Biochemist: A phenylalanine on a strand, beside a helix, marks this site on an HTH asnC-type domain-containing protein from Riemerella. The binder is a nanobody, numbered sequentially rather than by an antibody scheme.

Target: MKEIAAKVSLSVTPVHDRIKKLEANGYIKGYTAIVDAEKLGYGFTTYMQIKLIKHQEDIFNKFKEEILSFEEVTEAAFTSGDYDVIMKLLLRDLHHYEEFILRKISKLDIIDSVKSSFTFKYIKNNHQAVSVENIK

Starting design: QVQLQESGGGLVQAGGSLRLSCAASGFTFSDFIMGWYRQAPGKEREFVAAIYNETLTSYADSVKGRFTISRDNAKNTVYLQMNSLKPEDTAVYYCAAFDPYSVRDRDYWGQGTQVTVSS

The predicted pose of the binder on its target:
Amino acid sequence: MKEIAAKVSLSVTPVHDRIKKLEANGYIKGYTAIVDAEKLGYGFTTYMQIKLIKHQEDIFNKFKEEILSFEEVTEAAFTSGDYDVIMKLLLRDLHHYEEFILRKISKLDIIDSVKSSFTFKYIKNNHQAVSVENIK
Amino acid sequence: QVQLQESGGGLVQAGGSLRLSCAASGFTFSDFIMGWYRQAPGKEREFVAAIYNETLTSYADSVKGRFTISRDNAKNTVYLQMNSLKPEDTAVYYCAAFDPYSVRDRDYWGQGTQVTVSS
């Protein structure tokens, strides 16, 4: 917080008070850095859709528990449509993708099929940007 | 039946070049990730290079700038151009095919070709 206020030549107190109000009202749930994944060696993004073998609570729970343990998976959600899950993978490279499939995904007997899309270039990537005009 | 057959191995002096080829059959070649791995005596098999298309390639750090992977989808063949060879590049080189869309029975291997680099 002090670093932000210093960069914009403002006192810390007004910025700090506004941030505290957003946190207290539940508009801010947390903080994260936006990092350059390529400089950290993770320049390969893949979106994967997964169809599970059955639509049963134990299958969904088993899948959820397994995916939570996979550090390669940065986002995952149950979805409507022909597939049951969409996942975002942040990987080092094409070889890391092969290892992830062979060592982790292939071992899950609850997966019926997958469809993967390799990301060549982002058109838009706003990292949860939203309008705050009407915060009450 | 997936079949992968490597060729182009041999003995070469340090600083020299070799070009490995791998002819593939039994699958839709353009849909697969193709790759090269190597195994030196007493060591585990290690990754060398992989290719999906001309914009999606990857290389082990030890070979970057010296090795180039390429593929010819019309000939169902993947290549490894190895330049500036060093004695530590001595290994059996394996062609590999990986189906990025299958969750089972998704990697296939050739029989390997020996590359020996003498000083």

Structural biologist: Every structure and outcome here is computed, not measured.

Biochemist: The first round is L56I/V103T, in CDR2 and CDR3. What do the original residues touch?

Structural biologist: That is unclear, because the starting design has no reliable placement on the target. The pair is predicted to be harmless but no help, so the start remains the best design so far.

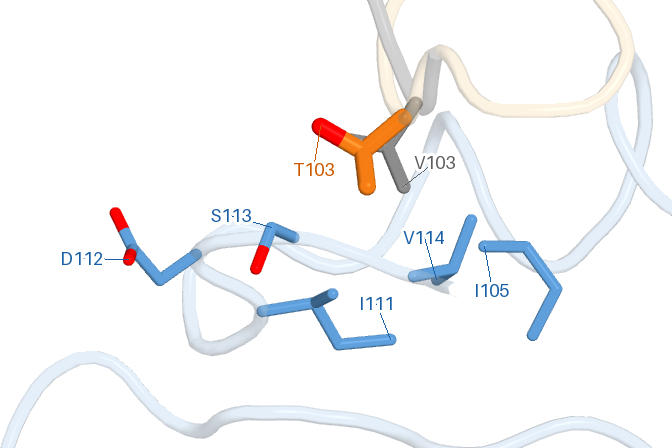
V103T near target Ile105 and Val114, with the old side chain gray, the new one orange and target residues blue. Throughout, dashed lines are the polar contacts of just the one model drawn; only those that persist from model to model count as bonds in the text.

Biochemist: What about I51T/P100W, in the same loops?

Structural biologist: Their original contacts are also unknown. Predicted affinity is lower, and there is no dependable pose to explain why.

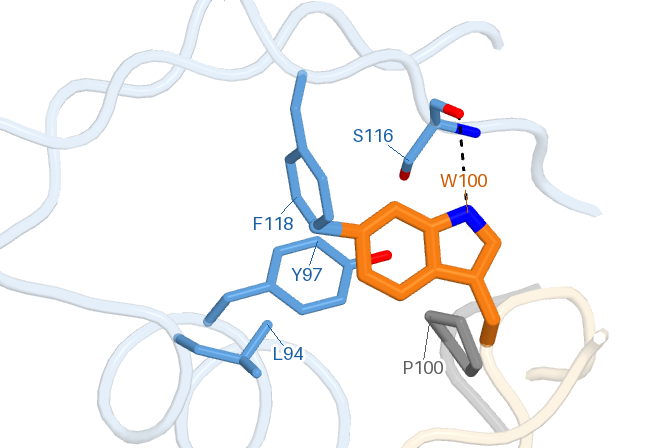
P100W near target Tyr97, Ser116 and Phe118.

Biochemist: And L56I/F98I, which removes a ring from CDR3?

Structural biologist: Neither old residue has known partners, and the pair is predicted to be harmful. The ring may matter, since L56I costs nothing evident alongside V103T.

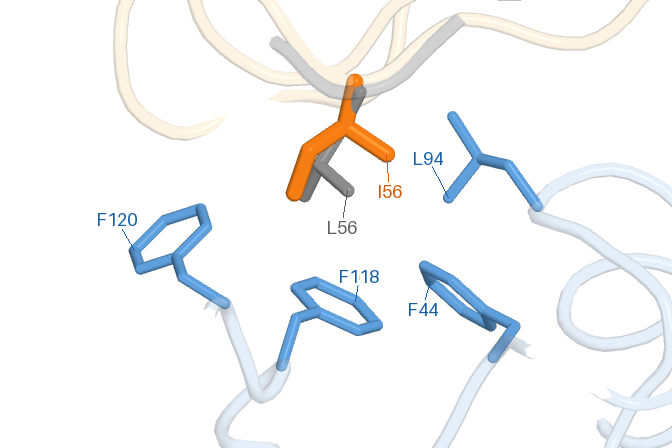
L56I near target Phe44, Leu94 and Phe118.

Biochemist: How does S58D/F98M fare, putting an acid in CDR2?

Structural biologist: Against the still unplaced start, predicted affinity falls. Either replacement could be responsible.

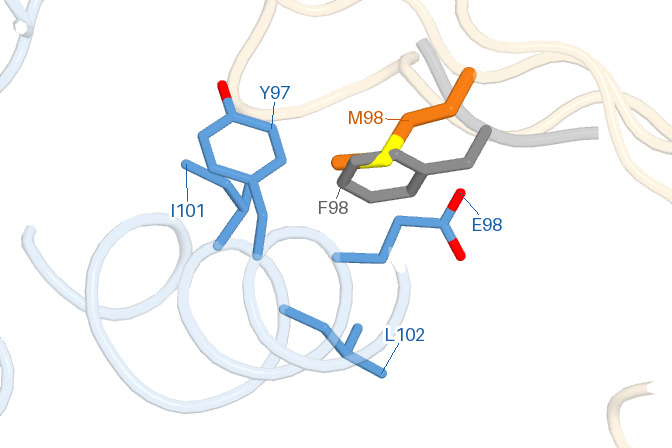
F98M near target Tyr97, Glu98 and Ile101.

Biochemist: Does P100A alone change anything?

Structural biologist: The proline's partners are uncertain, and predicted affinity stays level. Freeing the backbone here does not settle the binder onto the target.

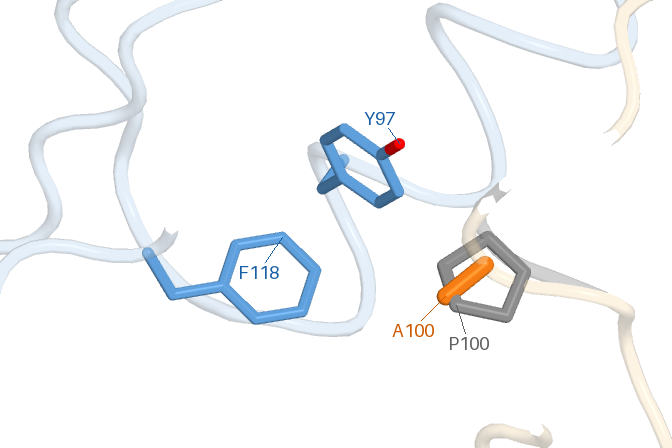
P100A beside target Tyr97 and Phe118.

Biochemist: Y101V/S102Y shifts a tyrosine along CDR3. What follows?

Structural biologist: Again I cannot assign the old contacts. The shift is predicted to be neutral, and the pose stays unresolved.

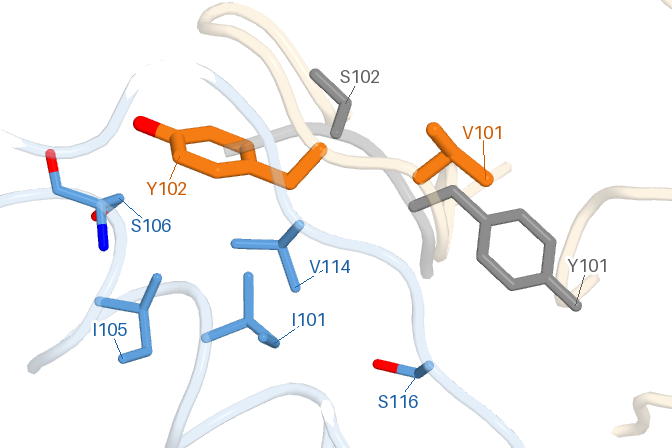
Y101V/S102Y near target Ile105, Val114 and Ser116.

Biochemist: And N53I/T55E, in CDR2?

Structural biologist: Neither polar original has a trustworthy contact. This pair is predicted to be helpful and is carried forward. The binder now has a defined pose, with Ile53 and Glu55 against Phe120 in a target loop. Isoleucine and the carbon stem of glutamate plausibly cover that ring, though their contributions cannot be separated.

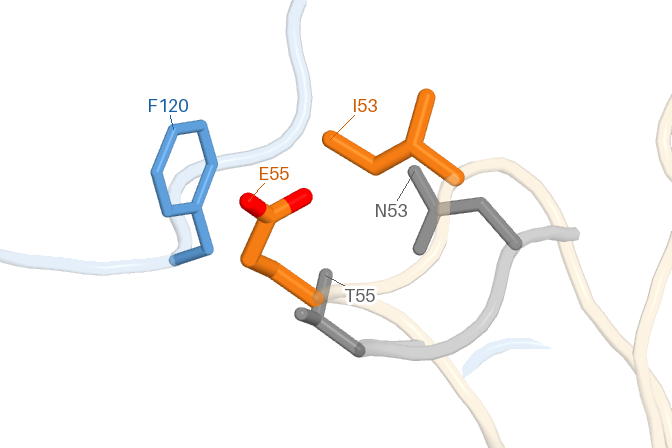
N53I/T55E beside target Phe120.

Biochemist: On that background, what does P100L do?

Structural biologist: Binder Pro100 rests against target Tyr97 and Phe118, and its backbone hydrogen-bonds to Tyr97. Leucine is predicted to be harmless, without a gain, so proline stays. Leucine touches both rings but loses the bond; its greater nonpolar surface may compensate.

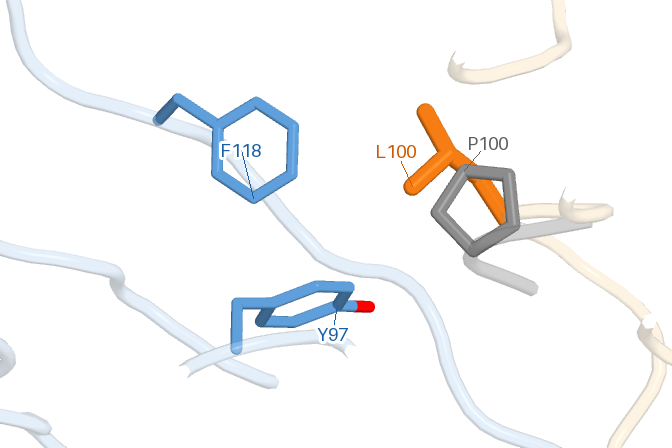
P100L beside target Tyr97 and Phe118.

Biochemist: And next door, Y101D?

Structural biologist: Binder Tyr101 only grazes Val114, Lys115 and Ser116 on the target strand. Predicted affinity is much higher with aspartate, which joins the best design so far. Asp101 lies against Lys115, forms a salt bridge with it and hydrogen-bonds to the Ser116 backbone. A short acid apparently suits this spot better than a loosely held ring, even though binder Arg106 loses contact with target Leu102.

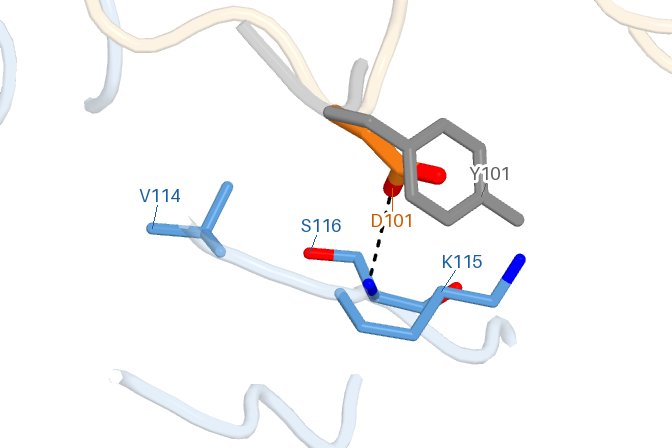
Y101D beside target Val114, Lys115 and Ser116.

Biochemist: S58W/P100M enlarges two side chains. What happens?

Structural biologist: Binder Ser58 sits against target Asp93, while Pro100 retains its Tyr97 and Phe118 contacts. The pair is predicted to be very harmful, and the pose becomes unreliable. Since position 100 tolerates leucine, I suspect crowding by tryptophan at 58, but neither replacement is isolated.

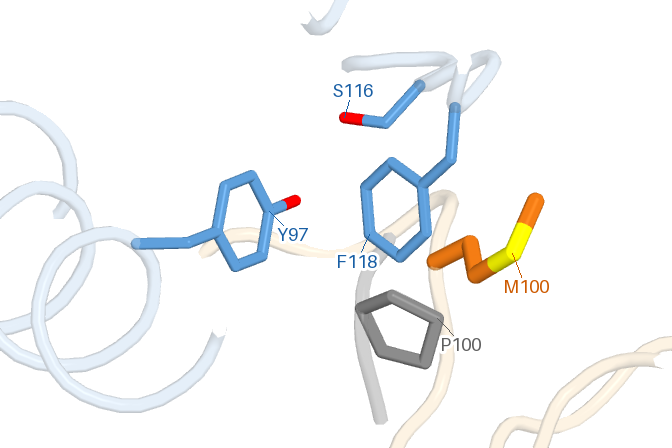
P100M near target Tyr97, Ser116 and Phe118.

Biochemist: What about R106F, further along CDR3?

Structural biologist: Binder Arg106 now has no persistent partner on the target. Phenylalanine raises predicted affinity and is kept. It nestles against Tyr97, Glu98, Ile101 and Leu102 on the target helix, a largely nonpolar patch that probably prefers a ring to a charge.

Other contacts shift too. Binder Leu56 reaches target Leu94, and binder Ser58 hydrogen-bonds to that leucine's backbone. Binder Pro100 trades its bond to target Tyr97 for a backbone-to-backbone bond with Ser116, while binder Phe98 leaves target Tyr97 and Ile101.

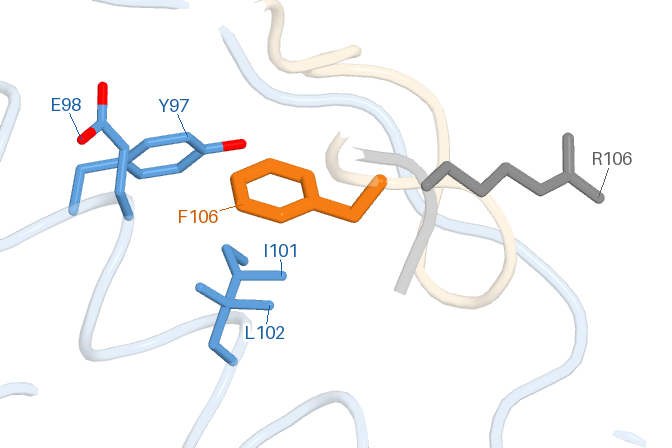
R106F beside target Tyr97, Glu98, Ile101 and Leu102.

Biochemist: How does F98I do by itself in this setting?

Structural biologist: Binder Phe98 leans on target Glu98. The replacement is predicted to be harmful and is dropped. Isoleucine still touches Glu98, and the Pro100 bond to target Tyr97 returns, but binder Leu56, Val103 and Arg104 lose contacts with target Leu94, Ser106 and Asp112, respectively. Binder Asp107 also comes close to the like-charged Glu98. The ring may hold the surrounding loops in position.

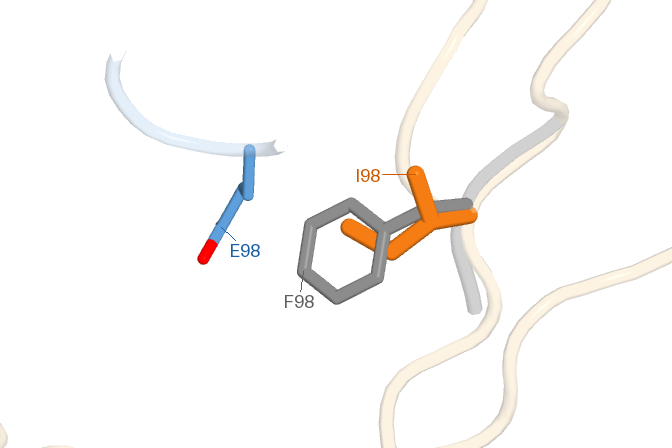
F98I beside target Glu98.

Biochemist: And I33S, in CDR1?

Structural biologist: Binder Ile33 fits against target Leu94, Tyr97 and Phe118. With serine, predicted affinity is far lower. Ser33 hydrogen-bonds to target Glu98, but binder Leu56 and Val103 again part from target Leu94 and Ser106. A small polar group probably leaves the hydrophobic cluster between helix and strand unfilled.

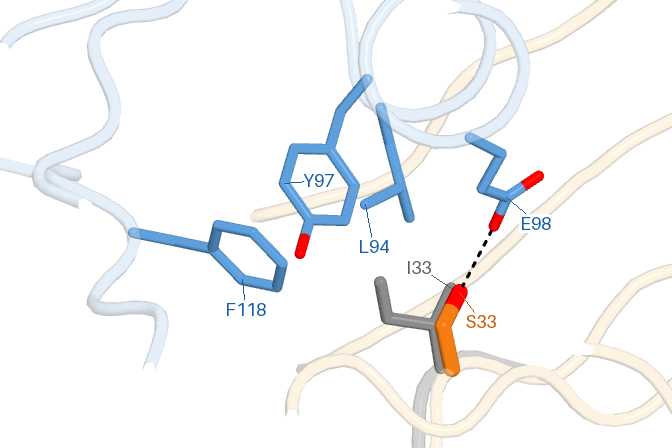
I33S near target Leu94, Tyr97, Glu98 and Phe118.

Biochemist: What do two arginines do, in F98R/D101R?

Structural biologist: Binder Phe98 contacts target Glu98, and binder Asp101 contacts target Lys115. This round lowers predicted affinity. Arg98 still meets Glu98, but Arg101 merely brushes target Val114. Binder Tyr37 loses its hydrogen bond to target His95, and binder Leu56 and Ser58 let go of Leu94. Repulsion from Lys115 and loss of the ring could both contribute.

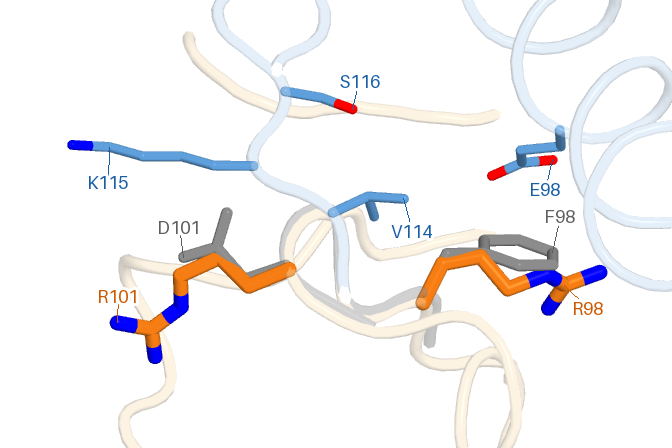
F98R/D101R near target Glu98, Val114 and Lys115.

Biochemist: R104K keeps the charge. Does it matter?

Structural biologist: Binder Arg104 hydrogen-bonds to the target backbone at Ile111 and Asp112. Predicted affinity is about unchanged, so arginine stays. Lysine finds no lasting partner, and binder Leu56 slips off target Leu94. The contacts do not explain why those losses cost so little.

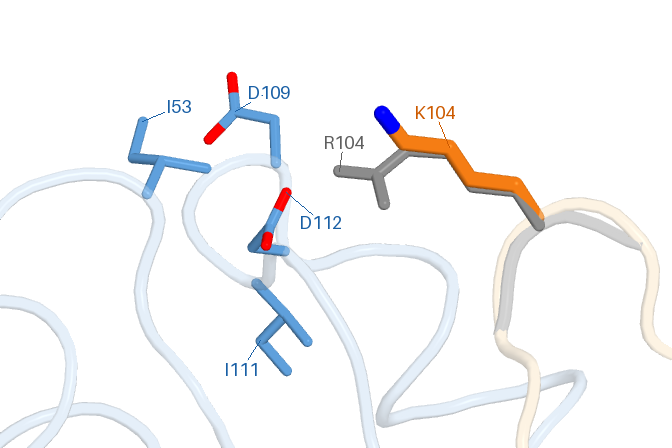
R104K near target Asp109, Ile111 and Asp112.

Biochemist: And L56I/S58K, back in CDR2?

Structural biologist: Binder Leu56 touches target Phe44, Leu94 and Phe118, while Ser58 meets target Asp93 and bonds to the Leu94 backbone. The pair is predicted to be strongly harmful, leaving no credible pose. Lysine may be too long despite the nearby acid, or branched isoleucine may fit poorly.

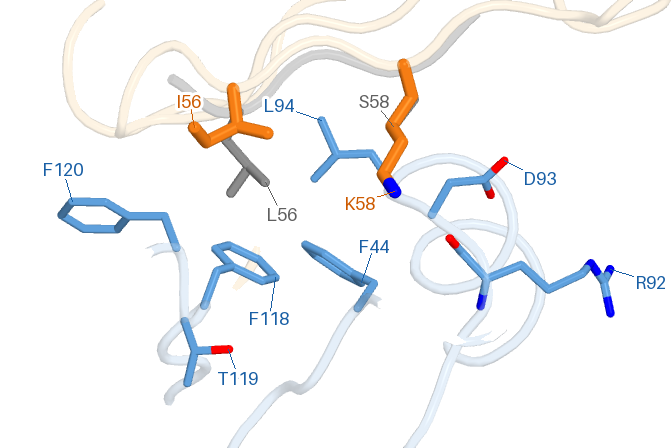
L56I/S58K laid onto the earlier design's pose, near target Phe44, Asp93, Leu94 and Phe118.

Biochemist: Which design ranks best overall?

Structural biologist: The one carrying N53I/T55E/Y101D/R106F. Its predicted affinity is far above the start's, and its interface is modelled with confidence.

Final design: QVQLQESGGGLVQAGGSLRLSCAASGFTFSDFIMGWYRQAPGKEREFVAAIYIEELTSYADSVKGRFTISRDNAKNTVYLQMNSLKPEDTAVYYCAAFDPDSVRDFDYWGQGTQVTVSS

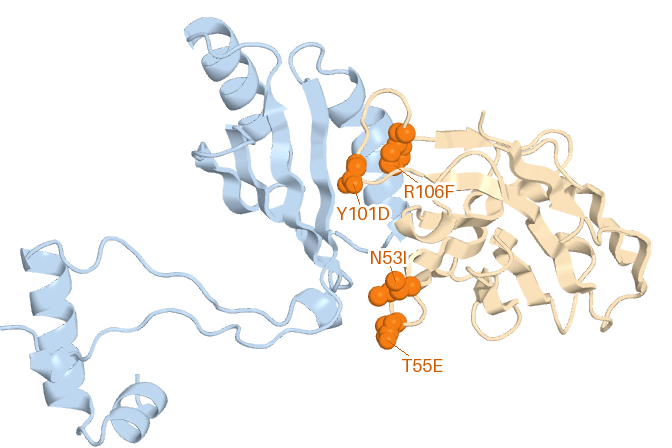
The whole final complex, with the target pale blue, the binder pale orange and side chains that differ from the start as orange spheres.

Biochemist: So what does this target want from a binder?

Structural biologist: The predictions favor nonpolar cover for its helix and strand: binder Ile33 against Leu94, Tyr97 and Phe118, and an aromatic ring at 106 against Tyr97, Ile101 and Leu102. Binder Tyr52, Leu56 and Pro100 also surround Phe118, the strand's phenylalanine, while Ile53 and Glu55 are favored as a pair beside target Phe120.

They also favor a short acid at binder position 101, facing target Lys115, and phenylalanine at 98. Serine is the safer choice at 58, although its alternatives appear only in pairs. Position 100 tolerates leucine, and 104 tolerates lysine. The predictions argue against a small polar residue at 33, losing the ring at 98, tyrosine at 101 and arginine at 106, and, less certainly, against bulk at 58 or positive charge at 101.